The binder covers a two-part surface on a DUF7806 domain-containing protein from Pooideae. One part is the side of a long helix near the start of the target chain, where nonpolar side chains lie among basic ones, together with the stretch leading into it. The other, near the end of the chain, is a patch of aromatic residues and methionines bordered by lysines and arginines.

Target sequence: MESRKNAGVKKRKLPNDGTVQEQWPSTEEMRQAVKEMRSELLNLRDDNKQLREDLLGKELQLVKTRTLLVDMEHKLSNTQTLLKDMEHKLSNTQTLLDDIAAQKLADTQEFETEILRLKCLLAEKNDTNNYALVVSPEEIQKQTPVSPARTPVSNRTNTEDCCRRGVCSSGSGTDESSRSCVYHMLVESLVGMKFTLKDETEGLSVAIYHEATGYDFSLTWLEQPDGGEWVYNWSSLGTLEVNSAKKWVTTQGVRFSMDMFSMFFNRISSLIKRGR

The starting design is a 94-residue minibinder with four helices: SNAVEALVEQLVQFAVKASVRGNAGEVIEDSIDILTILGVDEEFLRDLFAEMEDDVEEVVRDAREDGSLTNADILQRLDDVAEDTEMRIFFALR

Backbone model:
Amino acid sequence: MESRKNAGVKKRKLPNDGTVQEQWPSTEEMRQAVKEMRSELLNLRDDNKQLREDLLGKELQLVKTRTLLVDMEHKLSNTQTLLKDMEHKLSNTQTLLDDIAAQKLADTQEFETEILRLKCLLAEKNDTNNYALVVSPEEIQKQTPVSPARTPVSNRTNTEDCCRRGVCSSGSGTDESSRSCVYHMLVESLVGMKFTLKDETEGLSVAIYHEATGYDFSLTWLEQPDGGEWVYNWSSLGTLEVNSAKKWVTTQGVRFSMDMFSMFFNRISSLIKRGR
Amino acid sequence: SNAVEALVEQLVQFAVKASVRGNAGEVIEDSIDILTILGVDEEFLRDLFAEMEDDVEEVVRDAREDGSLTNADILQRLDDVAEDTEMRIFFALR
Repeated sequence: MESRKNAGVKKRKLPNDGTVQEQWPSTEEMRQAVKEMRSELLNLRDDNKQLREDLLGKELQLVKTRTLLVDMEHKLSNTQTLLKDMEHKLSNTQTLLDDIAAQKLADTQEFETEILRLKCLLAEKNDTNNYALVVSPEEIQKQTPVSPARTPVSNRTNTEDCCRRGVCSSGSGTDESSRSCVYHMLVESLVGMKFTLKDETEGLSVAIYHEATGYDFSLTWLEQPDGGEWVYNWSSLGTLEVNSAKKWVTTQGVRFSMDMFSMFFNRISSLIKRGR
Repeated sequence: SNAVEALVEQLVQFAVKASVRGNAGEVIEDSIDILTILGVDEEFLRDLFAEMEDDVEEVVRDAREDGSLTNADILQRLDDVAEDTEMRIFFALR
């Protein structure tokens, strides 16, 4: 289909330019190349979709494994608590058994002593003639136990200083004091332009000035629910000679994604370098 | 992102060259198909390529009427038309 065709006649070669068009691919070659690009794009899209599905599957498996790990840690903790409780009960039972054995021994010794006392009384009652009997000797025995000790563990807090990305705050007071940041000076030296940060109610804005040409423009970051975008506006073209075909340079409020920032700035840099 | 930039640049270069020859219809239609897969609005693209063809026609007309234009001047003007078309596609990619 053809939407806008002047006269329906094949355009003639440019004046004095026959060799230029001969170096270009034929229209059929260009059409075939575009069809191949379409096929490659569709294949890459399908591959990307498959990789995203695989990534999601791996993430779900990770969650499952983490959940199982937490459950196992809880079971281990519960088992360790139960083991400790059982050890405590066993120790208490052993102590009770030792106490009972000691009391039984003490009772036995007490009974033996009373039996001997009664035997002596019986021997005294038995005789007005004082029949003397030999008395047996006595014995006693004892022992003692030992105990142990323990130590605790502690933890530490971390602190950090960092230069957060995009935090190159301007000083207050004089304009020269606002340029004390090393990152600000480095960026200005690398790109050859003056940067002025502005705190806008709508977002972060950077006014950019190229001294050699007088080109003065701004880039404003606008937060959006899906990631945000840059907005290009210009104040002055200075000495730049922008032909009518470069309409994007003179368009106000042009928006583009962060992914396109380096491409956009490269095109600005090329414009400045060529002077046109 | 680099692959997308190269794709857009190639498509626009082909569209400009085919427009100079006066037979860009199929190249433009196929380019619109690809760019709509990338998420660019079809009606915007049709208007954009129509503007591109008008700009190319102006360059060709100036080349015929201004005998002082060199081949390098003409090629530079065609590259500027391509760049503007490319940039407007890049702005429409989100």

Binder helices 1 and 2 lie along the target helix from T27 to L42, while helix 4 covers the patch around target W248, M263 and F264. Helix 3 makes peripheral contacts. All structures here are computed, and every verdict on binding is a prediction drawn from the modelled interface, with nothing measured. Each design is made from the best one so far, the incumbent, and compared with it.

## Design 1: R21M

R21M is predicted to be tolerated, with no real gain or loss. In binder helix 1, R21 rests against target W24 and hydrogen bonds to the backbone of target Q21, W24 and P25. Methionine cannot donate those bonds, but it stays on W24 and reaches target M30. Elsewhere, binder E83 loses its salt bridge to target R267. Added nonpolar contact may offset the polar losses. The starting design remains the incumbent.

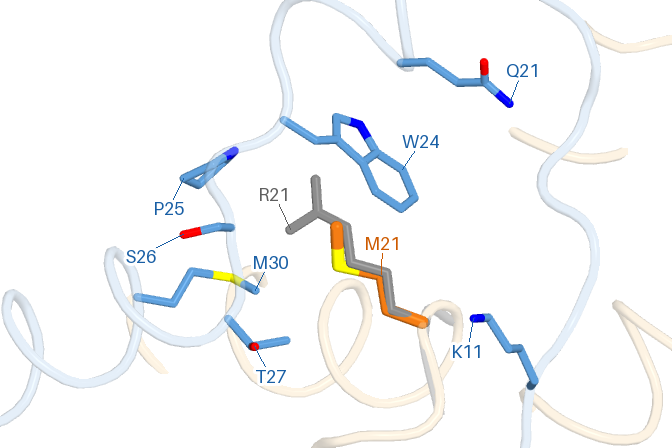
R21M is shown with the old side chain in gray, the new one in orange, and target residues including Q21, W24, P25 and M30 in blue. Here and below, any dashes link polar atoms that lie close in one sampled model; the text follows the consensus of the predictions, so the two can differ.

## Design 2: N23D/V27I

With N23D/V27I, the modelled interface improves. In the loop before binder helix 2, D23 keeps the asparagine's hydrogen bond to target T27 and adds a backbone hydrogen bond with target R31. In helix 2, valine meets only R31, whereas the larger I27 also reaches target M30. Binder D33 gains a salt bridge to target R38. An acid near arginine and extra bulk near methionine both plausibly help, though their effects cannot be separated. Both changes are carried forward.

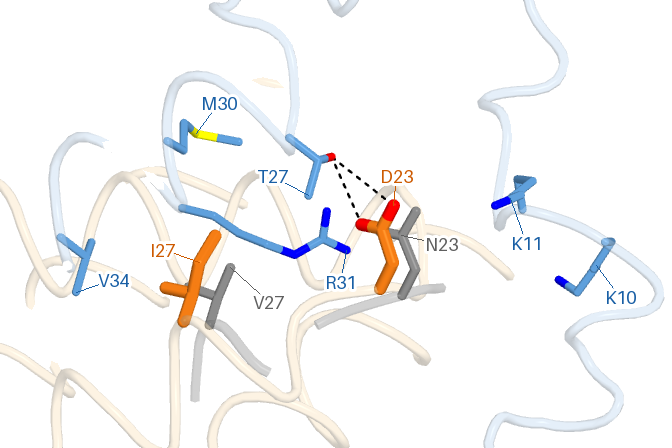
N23D and V27I appear with target T27, M30, R31 and V34.

## Design 3: F14Y/R21Q

The predicted effect of F14Y/R21Q, both in helix 1, is neutral. Y14 covers the same target residues as phenylalanine (M30, A33, V34 and M37), so there appears to be room for its hydroxyl. Binder Q21 retains the hydrogen bond that the incumbent's arginine makes to target T27, but lets go of W24, P25 and S26. As in design 1, arginine seems replaceable here. Neither change is kept.

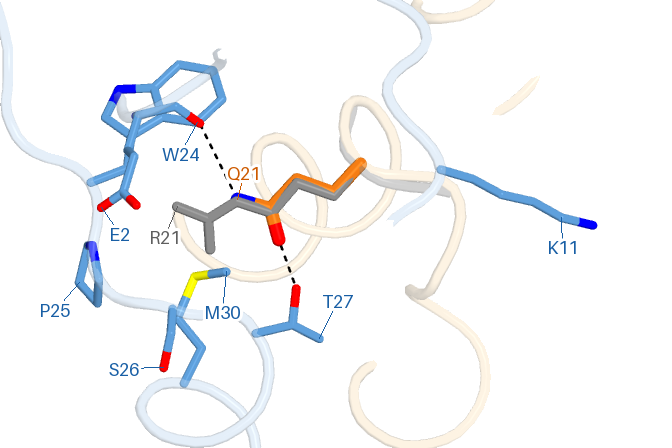
R21Q is drawn beside target W24, P25, S26 and T27.

## Design 4: K17R/R21P

K17R/R21P is computed to be unfavorable. R17 lies against target W24 and M30 just as lysine does, but P21 gives up the arginine's contacts and only grazes target T27. Nearby, binder V20 loses target W24 and binder F14 loses target A33. Since methionine and glutamine are tolerated at position 21, the likeliest cause is that proline, lacking a backbone NH, disturbs helix 1. A contribution from K17R cannot be excluded. The incumbent stays.

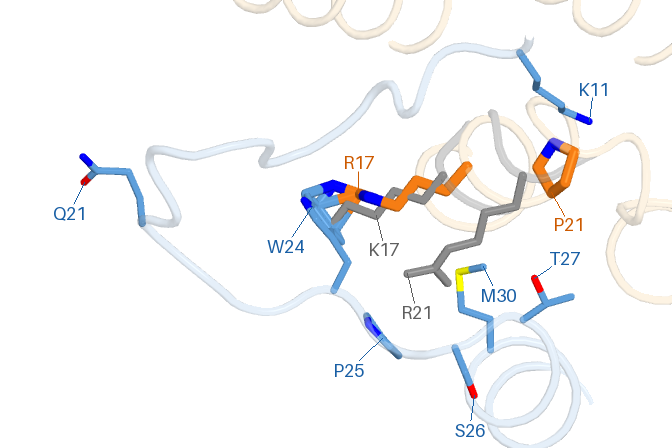
K17R and R21P are shown with target W24, P25, T27 and M30.

## Design 5: F90N/R94H

F90N/R94H makes the design less likely to bind, by the model. In helix 4, N90 still touches target M260 and M263, but a small polar amide is probably a poorer partner for methionines than a phenyl ring. At the binder's C-terminus, R94 forms a salt bridge with target E229, while H94 finds no lasting contact. Binder E9 also loses its salt bridge to target R267. Either change could be responsible, and both are dropped.

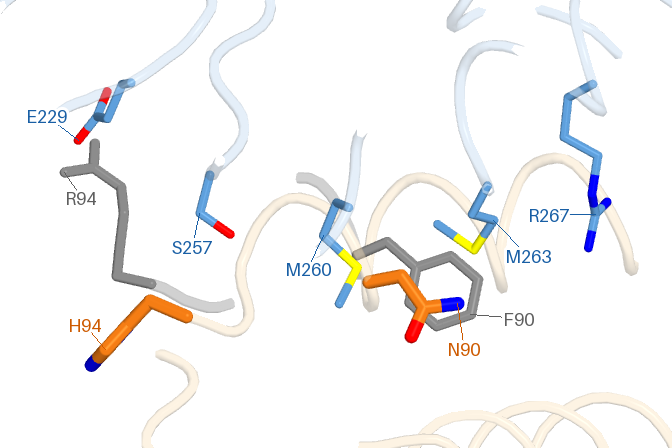
F90N and R94H appear with target E229, M260 and M263.

## Design 6: F91N/R94H

The modelled interface deteriorates with F91N/R94H. F91, in helix 4, sits in a hydrophobic pocket formed by target W248, V254, F256 and F264. Asparagine trades that packing for a hydrogen bond to the backbone of target R255, probably too little to repay the lost burial. H94 again forfeits the salt bridge to target E229 and merely skims the surface, so the loss cannot be assigned to position 91 alone. The incumbent is unchanged.

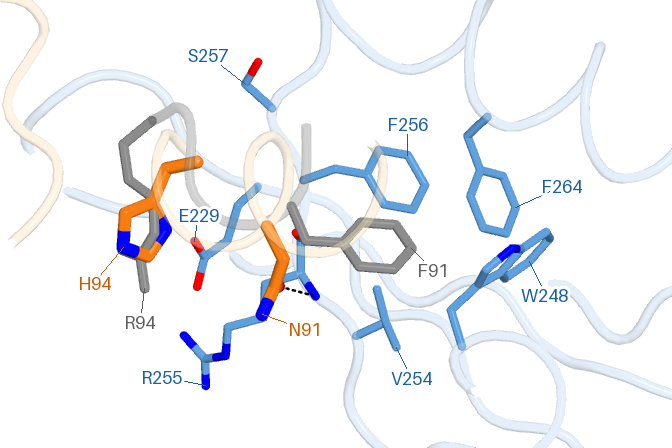
F91N and R94H are drawn among target E229, W248, V254, R255, F256 and F264.

## Design 7: S31K/E51K

S31K/E51K is predicted to be severely damaging, and the binder adopts a different pose. S31 in helix 2 lightly touches target V34, whereas K31 has no stable partner. In helix 3, E51 lies just within reach of target K247, and K51 puts a positive charge against that lysine. Repulsion is a plausible cause, as is a poor fit for the long K31 in the original pose, but the rearrangement makes it hard to apportion blame. Both changes are discarded.

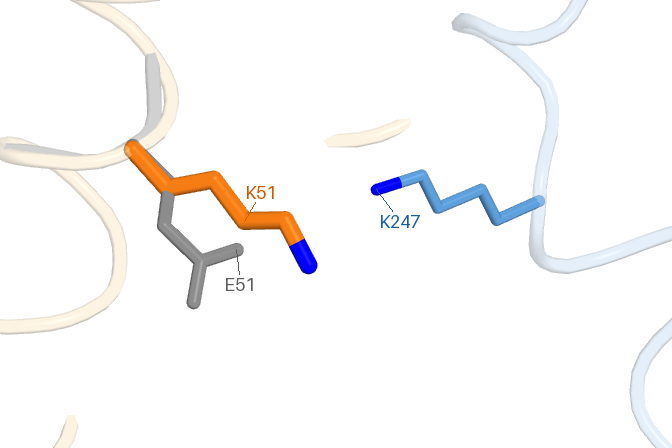
E51K is shown next to target K247, with the old binder laid onto the new pose.

## Design 8: E57R/R64E

E57R/R64E, a pair of charge reversals in helix 3, leaves the modelled interface about as good as before. R57 abandons the glutamate's salt bridge to target R12. E64 loses the arginine's packing against target P15 and only brushes R12 and L14. These contacts with the target loop therefore seem to contribute little. The incumbent holds.

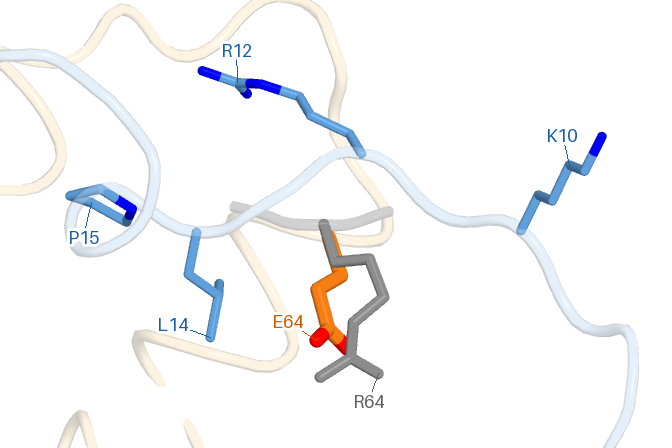
R64E appears with target R12, L14 and P15.

## Design 9: D33E/R64E

D33E/R64E is computed to be neutral. In helix 2, the longer E33 preserves the aspartate's salt bridge to target R38 and also lies against that side chain. E64 makes only glancing contact with target K13 and P15. Binder R94 loses its salt bridge to target E229 without an overall penalty, hinting that the phenylalanines matter more than this bridge in designs 5 and 6. Neither change is adopted.

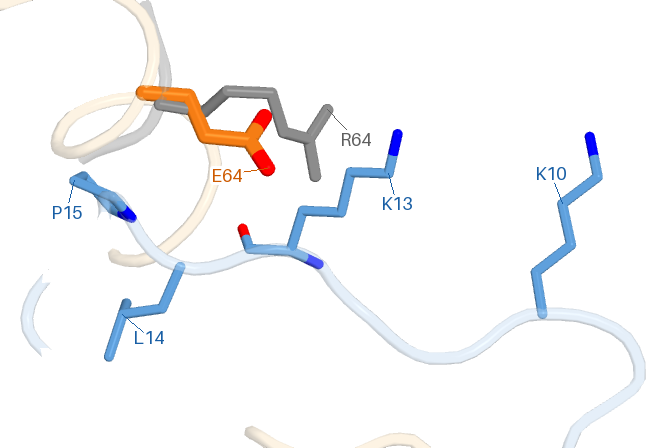
R64E is drawn near target K13, L14 and P15.

## Design 10: F90G

The predicted effect of F90G is negative. The phenyl ring covers target M260 and M263, which glycine can scarcely reach. This single change shows that position 90 matters to the prediction in its own right. Lost hydrophobic packing would explain both this result and design 5, and glycine may also loosen helix 4. F90 is retained.

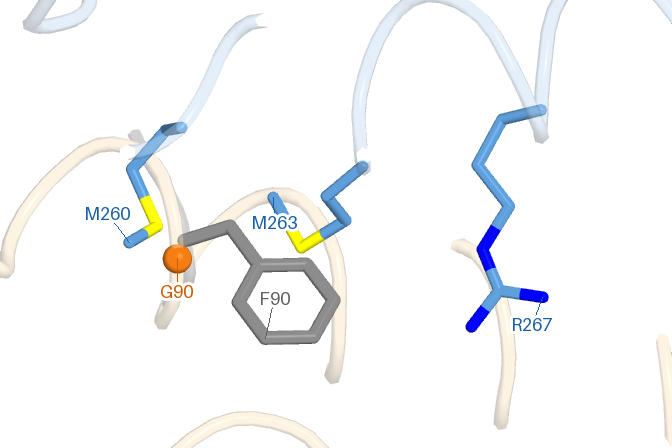
F90G is shown with target M260, M263 and R267.

## Design 11: D30E/E86Q

With D30E/E86Q, the design is about as likely to bind as the incumbent, by the model. In helix 2, E30 settles against target V34, which aspartate hardly reaches, while neighboring binder D33 loses its salt bridge to target R38. In helix 4, Q86 replaces a salt bridge to target R267 with a hydrogen bond. Small gains and losses may cancel, and the changes are not carried forward.

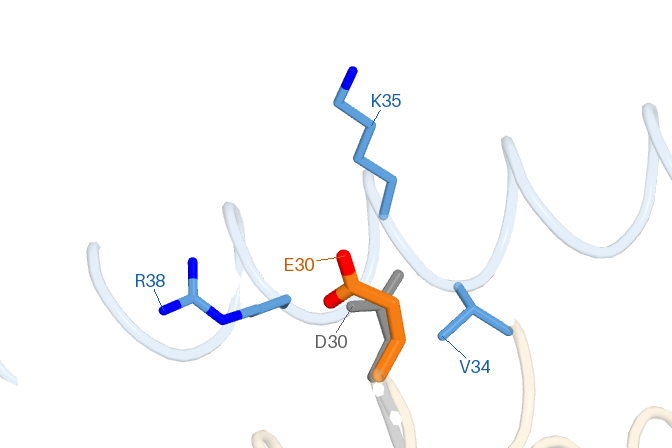
D30E appears beside target V34, K35 and R38.

## Design 12: E5Y/R64M

E5Y/R64M is predicted to be advantageous. In helix 1, E5 touches target M263, whereas Y5 lies against target D259 and M260 and hydrogen bonds to the M260 backbone. Binder M87 and F91 now reach M260 too. In helix 3, M64 keeps the arginine's contact with target P15 while removing a positive charge near a basic loop. Fuller burial of M260 is a reasonable explanation, although neither change is tested alone. This design becomes the incumbent.

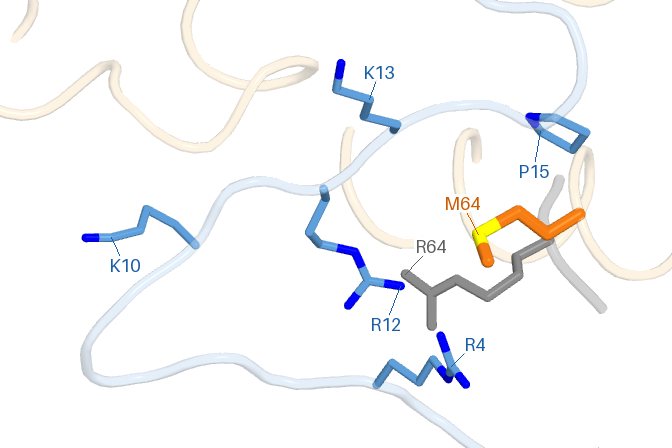
R64M is drawn with target R12, K13 and P15.

## Design 13: V20A

V20A has essentially no predicted effect. In helix 1, alanine touches target L14 and W24 as valine does, and its backbone forms a hydrogen bond with that of L14. Binder L75 gains contact with W24, while binder D23 loses its hydrogen bond to target T27. Valine's extra bulk appears dispensable, but removing it brings no benefit, so V20 stays.

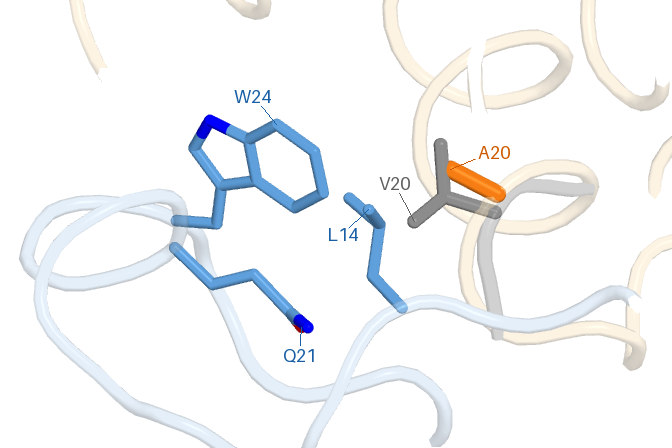
V20A is shown with target L14, Q21 and W24.

## Design 14: D55N

D55N is computed to be favorable. In helix 3, D55 forms a salt bridge with target K247. N55 instead rests on target S244 and hydrogen bonds to both its side chain and its backbone. An amide can donate as well as accept hydrogen bonds, which may suit this loop better than a carboxylate. Elsewhere, binder E83 gains contact with target W248 and binder R88 with K247, while Y5 loses its hydrogen bond to target M260. The change is kept.

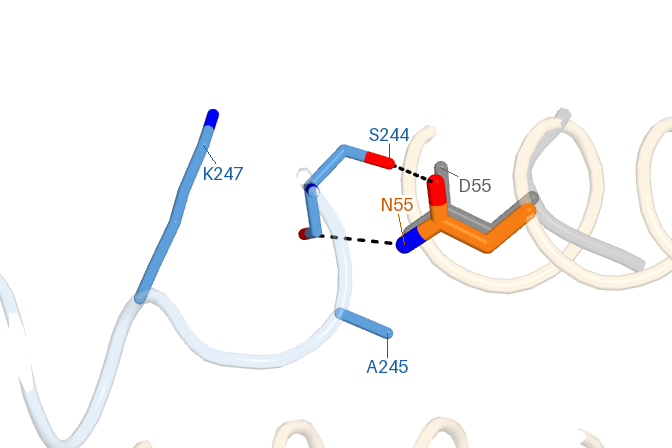
D55N appears with target S244, A245 and K247.

## The overall best design

Design 14, carrying E5Y/N23D/V27I/D55N/R64M, ranks highest. Its interface is modelled with confidence and is predicted to be far better than that of the start.

Its sequence: SNAVYALVEQLVQFAVKASVRGDAGEIIEDSIDILTILGVDEEFLRDLFAEMEDNVEEVVRDAMEDGSLTNADILQRLDDVAEDTEMRIFFALR

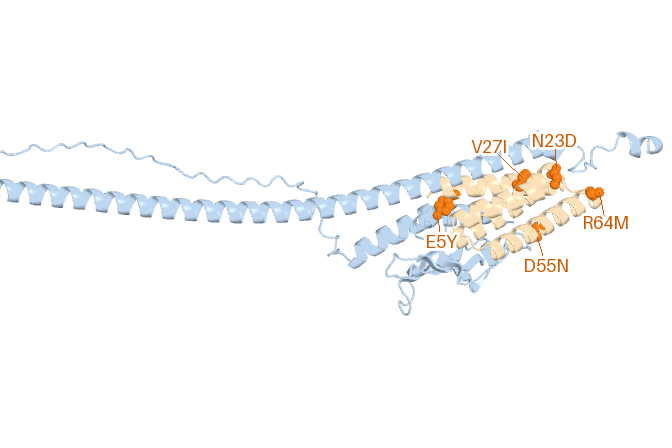
The whole final complex is shown with the target in pale blue, the binder in pale orange, and the side chains that differ from the start as orange spheres.

## What this target wants from a binder

The predictions favor large hydrophobic side chains on binder helix 4, with F90 over target M260 and M263, and M87 and F91 against target W248 and F264. Along the long target helix, they favor a nonpolar face built from binder L11, an aromatic residue at 14, I27, I34 and I37. The evidence is most direct for F90, while L11, I34, I37 and M87 are supported by their contacts alone.

Around these patches, the best model matches the target's lysines and arginines with acids at binder positions including 23, 26, 51, 80 and 83. Not every salt bridge is needed, however: neutral asparagine is preferred at 55, and glutamine is tolerated at 86. Y5 and M64 are favored as a pair, as are D23 and I27. Binder positions 20, 21, 57 and 64 allow some variety.

The predictions argue against small or polar replacements for F90 and F91, proline at 21, and lysines at 31 and 51, although all of these except F90G are judged from paired changes.